# A helical minibinder against an Acidobacteriota hemerythrin domain-containing protein

The surface covered by the binder was helical and rich in glutamate, with a nonpolar patch of isoleucine and valine and a few basic side chains. It belonged to a hemerythrin domain-containing protein from an Acidobacteriota bacterium, and the 64-residue minibinder met it with two helices.

Target sequence: MNALDLIKADHERLKKLFDDALANDDTDARASVVHAIRAELKAHERIKEDVFYPALRAAGPEAKEIMLEGYEEHHIIDVILGELVGVPEDAEVWQAKLKVLRENLDRHMQEEEEMFTRARKALSQETLEEIGVKMQRAKESAAP

Starting binder: GPPPTPTSLLDDFWRIRKALRNQLFAAWRAGAPEAVVESIKQQKRELYADLLRGYAEVAERERQ

Co-folded model of the target and the binder:
């Protein structure tokens, strides 16, 4: 599985977590929902920032700029995630903050398609597979 | 008018971000002076900061 396949698989898992949380809001489960989303999102962001984005840095000034936008957009998502984590689980605004986080993440994922197009042009299939191996290793070693 | 919502802030942000990215790439392809390129990059950095500031203002209003 190459680097892009891994990122897209993470996106599908994140989408399912949000879909399940929004469809079946149980106040008693909210802490568990936030924990699962935070764990998945932070792991996803880390492997992109530590492995995938650095590999794009040498792919030209436009690819580098899109990569730098990615770091900034992860920061925005982290701030919004922190807002949700700080909300009491019985708060009236909890669902609204979850929706804001989902909306920001969905738009970030949509905008990443341009980065994927540029990565396919700038990096060989072999290089994308090598990056994928590094990403998978990093993902597996991030357990506890 | 009504104060901005998280959705309206996000809609405005992505529209402007797309425009600024397109301006930057066009400037590079045209061989524009480095000062022009840096001005556009600075506008992009300010756009990201403005979004975070907008969310902070929304959060403050909700606490009041």
């Amino acid at each position: 599985m190459n680097a892009l396949d891994l990122i897209k698989a993470d996106h599908e898992r994140l989408k399912k977590l949000f879909d399940d949380a929004l469809a079946n809001d149980d106040t008693d489960a909210r802490a568990s929902v936030v924990h699962a989303i935070r764990a998945e999102l932070k792991a996803h962001e880390r492997i992109k920032e530590d492995v995938f984005y650095p590999a794009l840095r040498a792919a030209g000034p436009e690819a580098k700029e899109i990569m730098l936008e990615g770091y900034e957009e992860h920061h925005i998502i982290d701030v919004i995630l922190g807002e949700l984590v700080g909300v009491p689980e019985d708060a009236e605004v909890w669902q609204a903050k979850l929706k804001v986080l989902r909306e920001n993440l969905d738009r970030h994922m949509q905008e990443e398609e341009e980065m994927f197009t540029r990565a396919r042009k700038a990096l060989s299939q072999e290089t994308l597979e090598e990056i994928g191996v590094k990403m998978q290793r990093a993902k597996e070693s991030a357990a506890p | 008018g009504p104060p901005p919502t998280p959705t309206s802030l996000l809609d405005d942000f992505w529209r402007i971000r797309k425009a600024l990215r397109n301006q930057l790439f066009a400037a590079w392809r045209a061989g524009a002076p480095e000062a022009v390129v840096e001005s556009i990059k600075q506008q992009k950095r300010e756009l990201y900061a403005d979004l975070l500031r907008g969310y902070a203002e929304v959060a403050e209003r909700e606490r009041q």

All structures and binding outcomes here were computed, not measured. Each step made one replacement in the current lead, the best binder up to that point.

## Step 1: Arg17Asp

Versus the starting design, Arg17Asp was predicted to bind far worse. Arg17, in the binder's first helix, had formed salt bridges with target Glu69, Glu73 and Glu111. The variant could not be placed reliably, probably because aspartate brought negative charge into this acidic cluster.

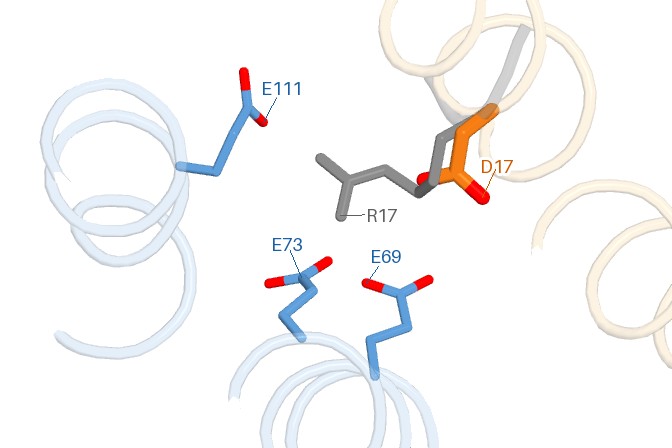
Arg17Asp overlaid on the earlier pose, with the old side chain gray, the new one orange, and target Glu69, Glu73 and Glu111 blue. These views use one predicted model apiece and draw its polar contacts as dashes; only those that persist from model to model count as bonds in the text.

## Step 2: Leu10Glu

When assessed, Leu10Glu fell far below the current lead in predicted binding. The first-helix leucine had rested against target Glu103 and Asn104, whereas the variant had no dependable docked arrangement. Burying a carboxylate beside Glu103 was probably costly.

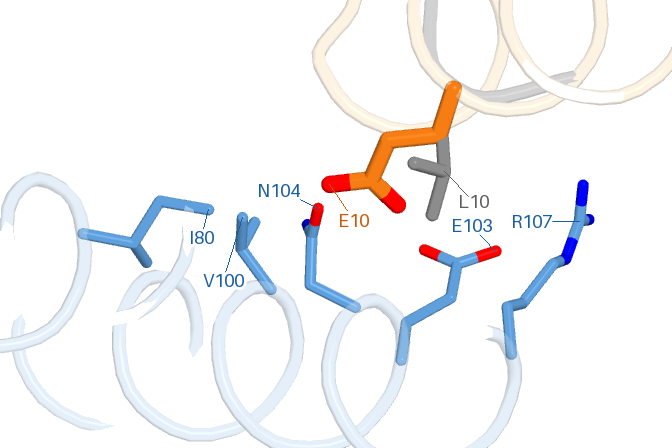
Leu10Glu overlaid on the earlier pose, near target Val100, Glu103 and Asn104.

## Step 3: Pro6Trp

The model estimated that Pro6Trp boosted binding. Early in the first helix, proline had touched only target Val100. Tryptophan also reached target Ile80, Glu103 and Asn104 and hydrogen-bonded to the Val100 backbone. Either this wider coverage or the removal of proline may have helped. The variant became the current lead.

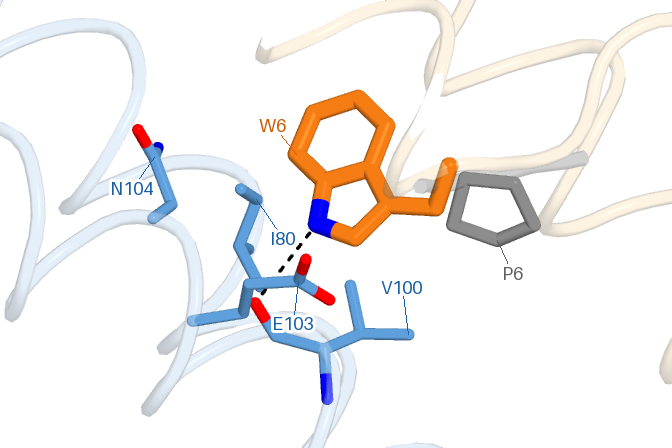
Pro6Trp with target Ile80, Val100, Glu103 and Asn104.

## Step 4: Tyr48Phe

Against the current lead, Tyr48Phe was expected to bind about equally well. The second-helix tyrosine had lain against target Glu69, Glu72 and Glu73, hydrogen-bonding to the last. Phenylalanine met target Glu72, His75 and Ile76, suggesting that new packing could offset the missing hydroxyl. Tyrosine was retained.

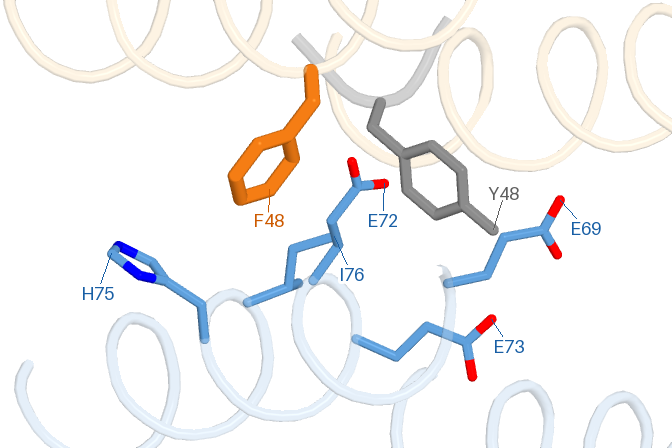
Tyr48Phe with target Glu69, Glu72, Glu73, His75 and Ile76.

## Step 5: Trp28Arg

On computed binding, Trp28Arg greatly underperformed the current lead. The first-helix tryptophan had covered target Pro61, Glu62 and Glu65, but arginine only grazed Pro61 and Glu65. Complementary charge apparently could not substitute for a broad ring here.

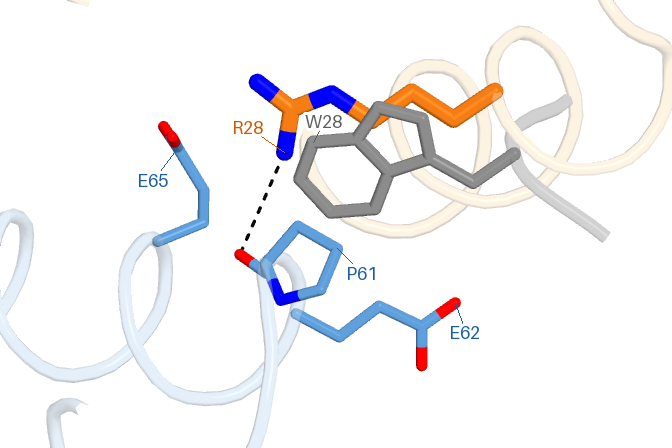
Trp28Arg with target Pro61, Glu62 and Glu65.

## Step 6: Lys18Val

The model indicated that Lys18Val diminished binding. The first-helix lysine had only brushed target Glu111 and Glu114, and valine settled against Glu111. Longer-range attraction to those carboxylates, or lysine's greater helix propensity, may have been worth more than the added packing.

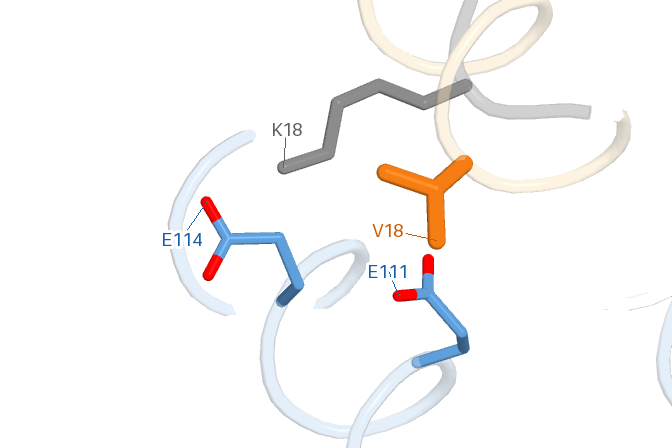
Lys18Val with target Glu111 and Glu114.

## Step 7: Trp14Phe

Compared with the current lead, Trp14Phe was predicted to bind similarly. The smaller ring on the first helix kept contact with target Glu73, Arg107 and Glu111 but no longer reached His108. A phenyl group seemed to supply enough packing, though the lead kept tryptophan.

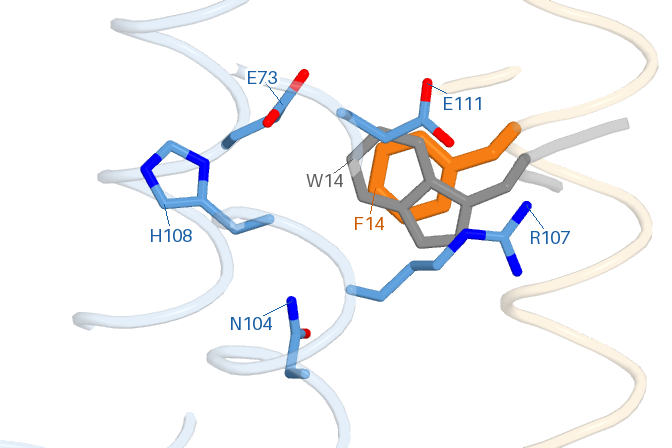
Trp14Phe with target Glu73, Arg107, His108 and Glu111.

## Step 8: Leu51Pro

Once modelled, Leu51Pro trailed the current lead by a wide margin. Leucine had rested on target Ile76, while proline made no lasting contact with the target. Lacking a backbone amide hydrogen, proline probably also disturbed the second helix.

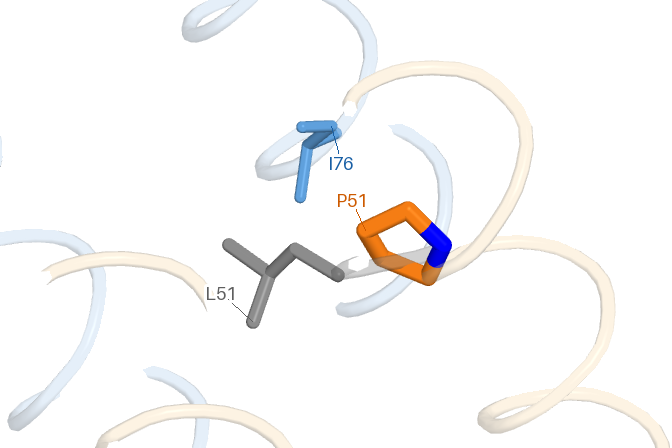
Leu51Pro with target Ile76.

## Step 9: Leu10Val

The calculation suggested that Leu10Val weakened binding. Valine preserved leucine's contact with target Asn104 but lost Glu103. Together with the larger penalty for glutamate, this pointed to a need for both nonpolar character and reach.

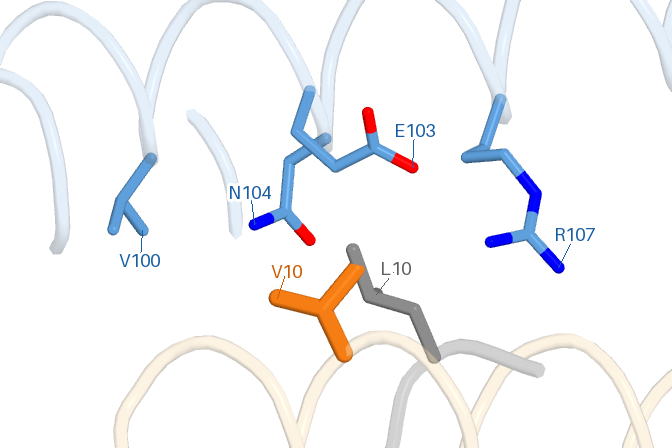
Leu10Val with target Val100, Glu103, Asn104 and Arg107.

## Step 10: Arg29Tyr

Versus the current lead, Arg29Tyr was expected to bind far worse. Late in the first helix, arginine had paired with target Glu62, despite the like charge of target Arg118 nearby. Tyrosine found no stable partner, so the salt bridge had presumably outweighed that repulsion.

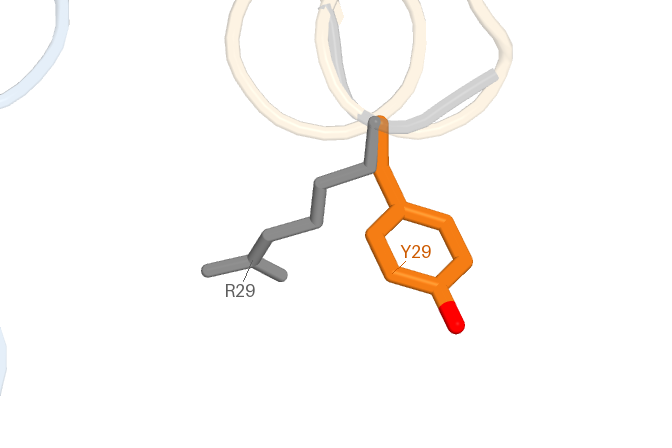
Arg29Tyr, with the earlier binder overlaid on the new pose.

## Step 11: Lys44Arg

When assessed, Lys44Arg greatly underperformed the current lead in predicted binding. From the second helix, both side chains formed salt bridges with target Glu65 and Glu69, although arginine lost the packing against Glu65. Binder Trp6 also lost contacts, but it had done so without penalty in step 4. The contacts did not explain so large a drop.

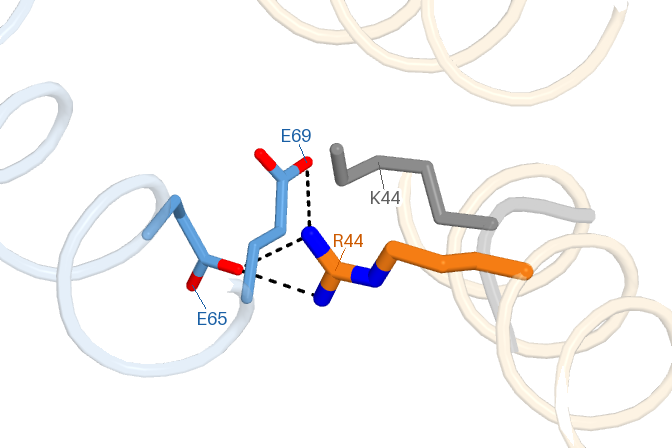
Lys44Arg with target Glu65 and Glu69.

## Step 12: Tyr55Met

The model estimated that Tyr55Met strengthened binding. The second-helix tyrosine had contacted target Val79, Ile80, Glu83 and Val100, with a hydrogen bond to Glu83. Methionine only skimmed Val79 and Ile80.

Meanwhile, binder Trp6 left target Val100 and Glu103 for Val79 and Glu83, and binder Leu10 gained target Ile80. Removing the tyrosine ring may have let the first helix settle onto the nonpolar patch. This variant, carrying Pro6Trp/Tyr55Met, became the current lead.

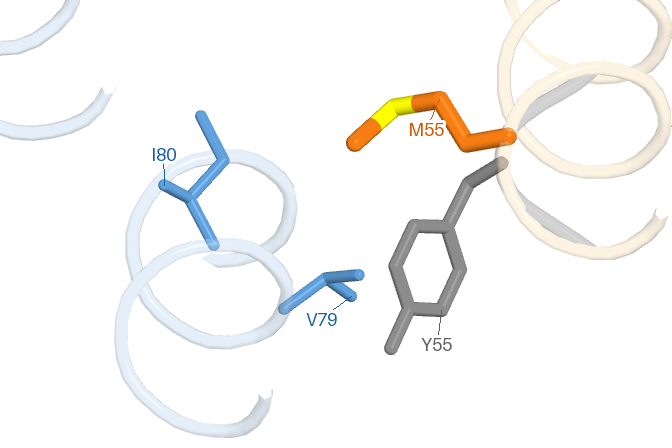
Tyr55Met with target Val79 and Ile80, the earlier binder overlaid on the new pose.

## Step 13: Leu52Trp

Relative to the current lead, Leu52Trp was predicted to bind worse. The second-helix leucine had touched target His75, and tryptophan added Ile76 and Val79. However, binder Trp6 lost target Val79 and Ile80, suggesting that the two large rings competed for the patch.

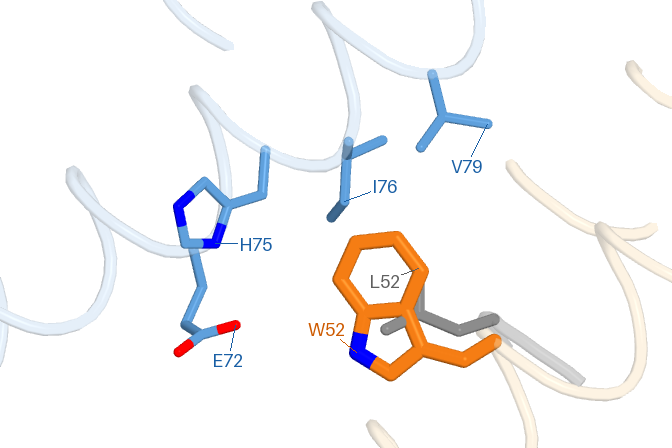
Leu52Trp with target His75, Ile76 and Val79.

## Step 14: Thr7Ser

On computed binding, Thr7Ser performed like the current lead. The first-helix threonine had made glancing contact with target Val100, and serine did likewise with Val100 and Glu103. The methyl group seemed to matter little, and threonine stayed.

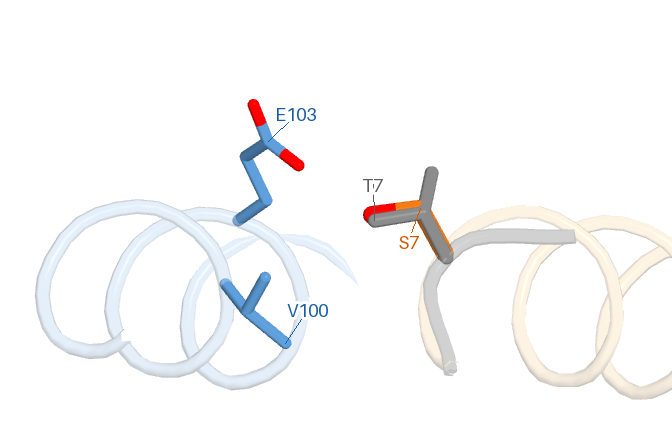
Thr7Ser with target Val100 and Glu103.

## Step 15: Arg21Gln

The model indicated that Arg21Gln reduced binding. The first-helix arginine had formed salt bridges with target Glu69 and Glu111. Neutral glutamine instead leaned on target Met115, which apparently did not repay the lost charge pairing.

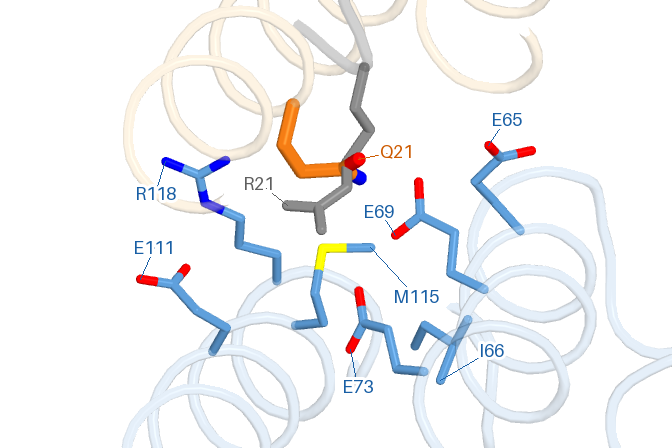
Arg21Gln with target Glu69, Glu111 and Met115.

## Step 16: Trp6Val

Against the current lead, Trp6Val was expected to bind about equally well. Tryptophan had covered target Val79, Ile80 and Glu83, while valine scarcely reached target Val100, so the contacts did not explain the tie. Perhaps step 3 owed more to removing proline than to adding bulk, or the ring mattered less once binder Met55 was present. Tryptophan was retained.

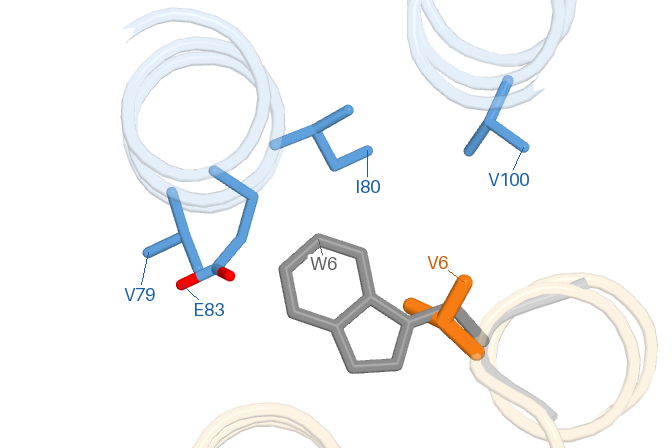
Trp6Val with target Val79, Ile80, Glu83 and Val100.

## Step 17: Leu52Glu

Once modelled, Leu52Glu underperformed the current lead. Glutamate kept leucine's contact with target His75 and added a hydrogen bond to it, but brought negative charge toward an acidic surface. As with Leu52Trp, binder Trp6 lost target Val79 and Ile80, so leucine may have better preserved the surrounding fit.

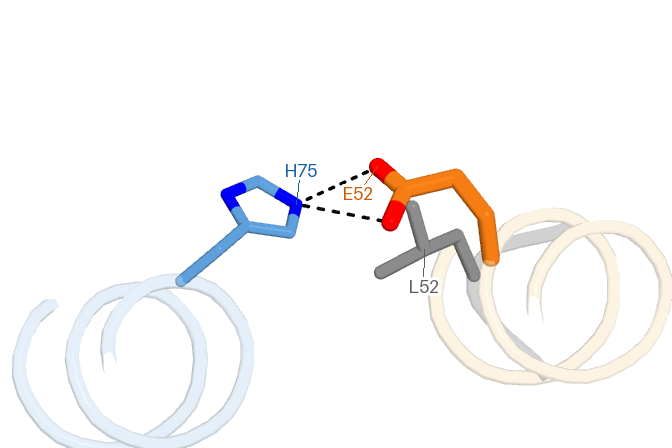
Leu52Glu with target His75.

## The final design: Pro6Trp/Tyr55Met

The best design overall carried Pro6Trp/Tyr55Met. It was predicted to bind far better than the starting binder, and its interface was modelled with confidence.

Final binder: GPPPTWTSLLDDFWRIRKALRNQLFAAWRAGAPEAVVESIKQQKRELYADLLRGMAEVAERERQ

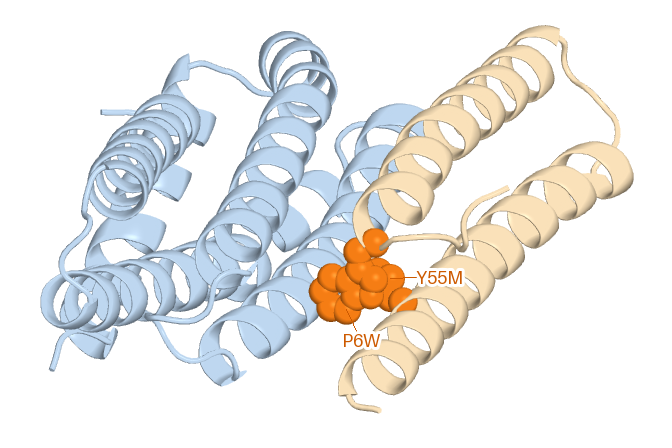
The final complex, with the target pale blue, the binder pale orange, and binder Trp6 and Met55 as orange spheres.

## What the target wanted from a binder

The predictions favored positive charge facing the target's glutamates, supplied by binder Arg17, Lys18, Arg21, Arg29 and Lys44. Charge alone was insufficient, since arginine replaced neither Lys44 nor the broad ring of Trp28 without a large penalty.

Around the nonpolar patch, they favored leucine at binder positions 10, 51 and 52, and methionine over tyrosine at 55. Position 6 did better with tryptophan than with proline, although valine served about as well alongside Met55. The aromatic positions 14 and 48 each accepted phenylalanine, and position 7 accepted serine.

The predictions argued against acidic side chains at binder positions 10, 17 and 52, and against neutral replacements for the basic residues at 18, 21 and 29. They also disfavored a shorter side chain at 10, extra bulk at 52, and proline at 51 within the second helix.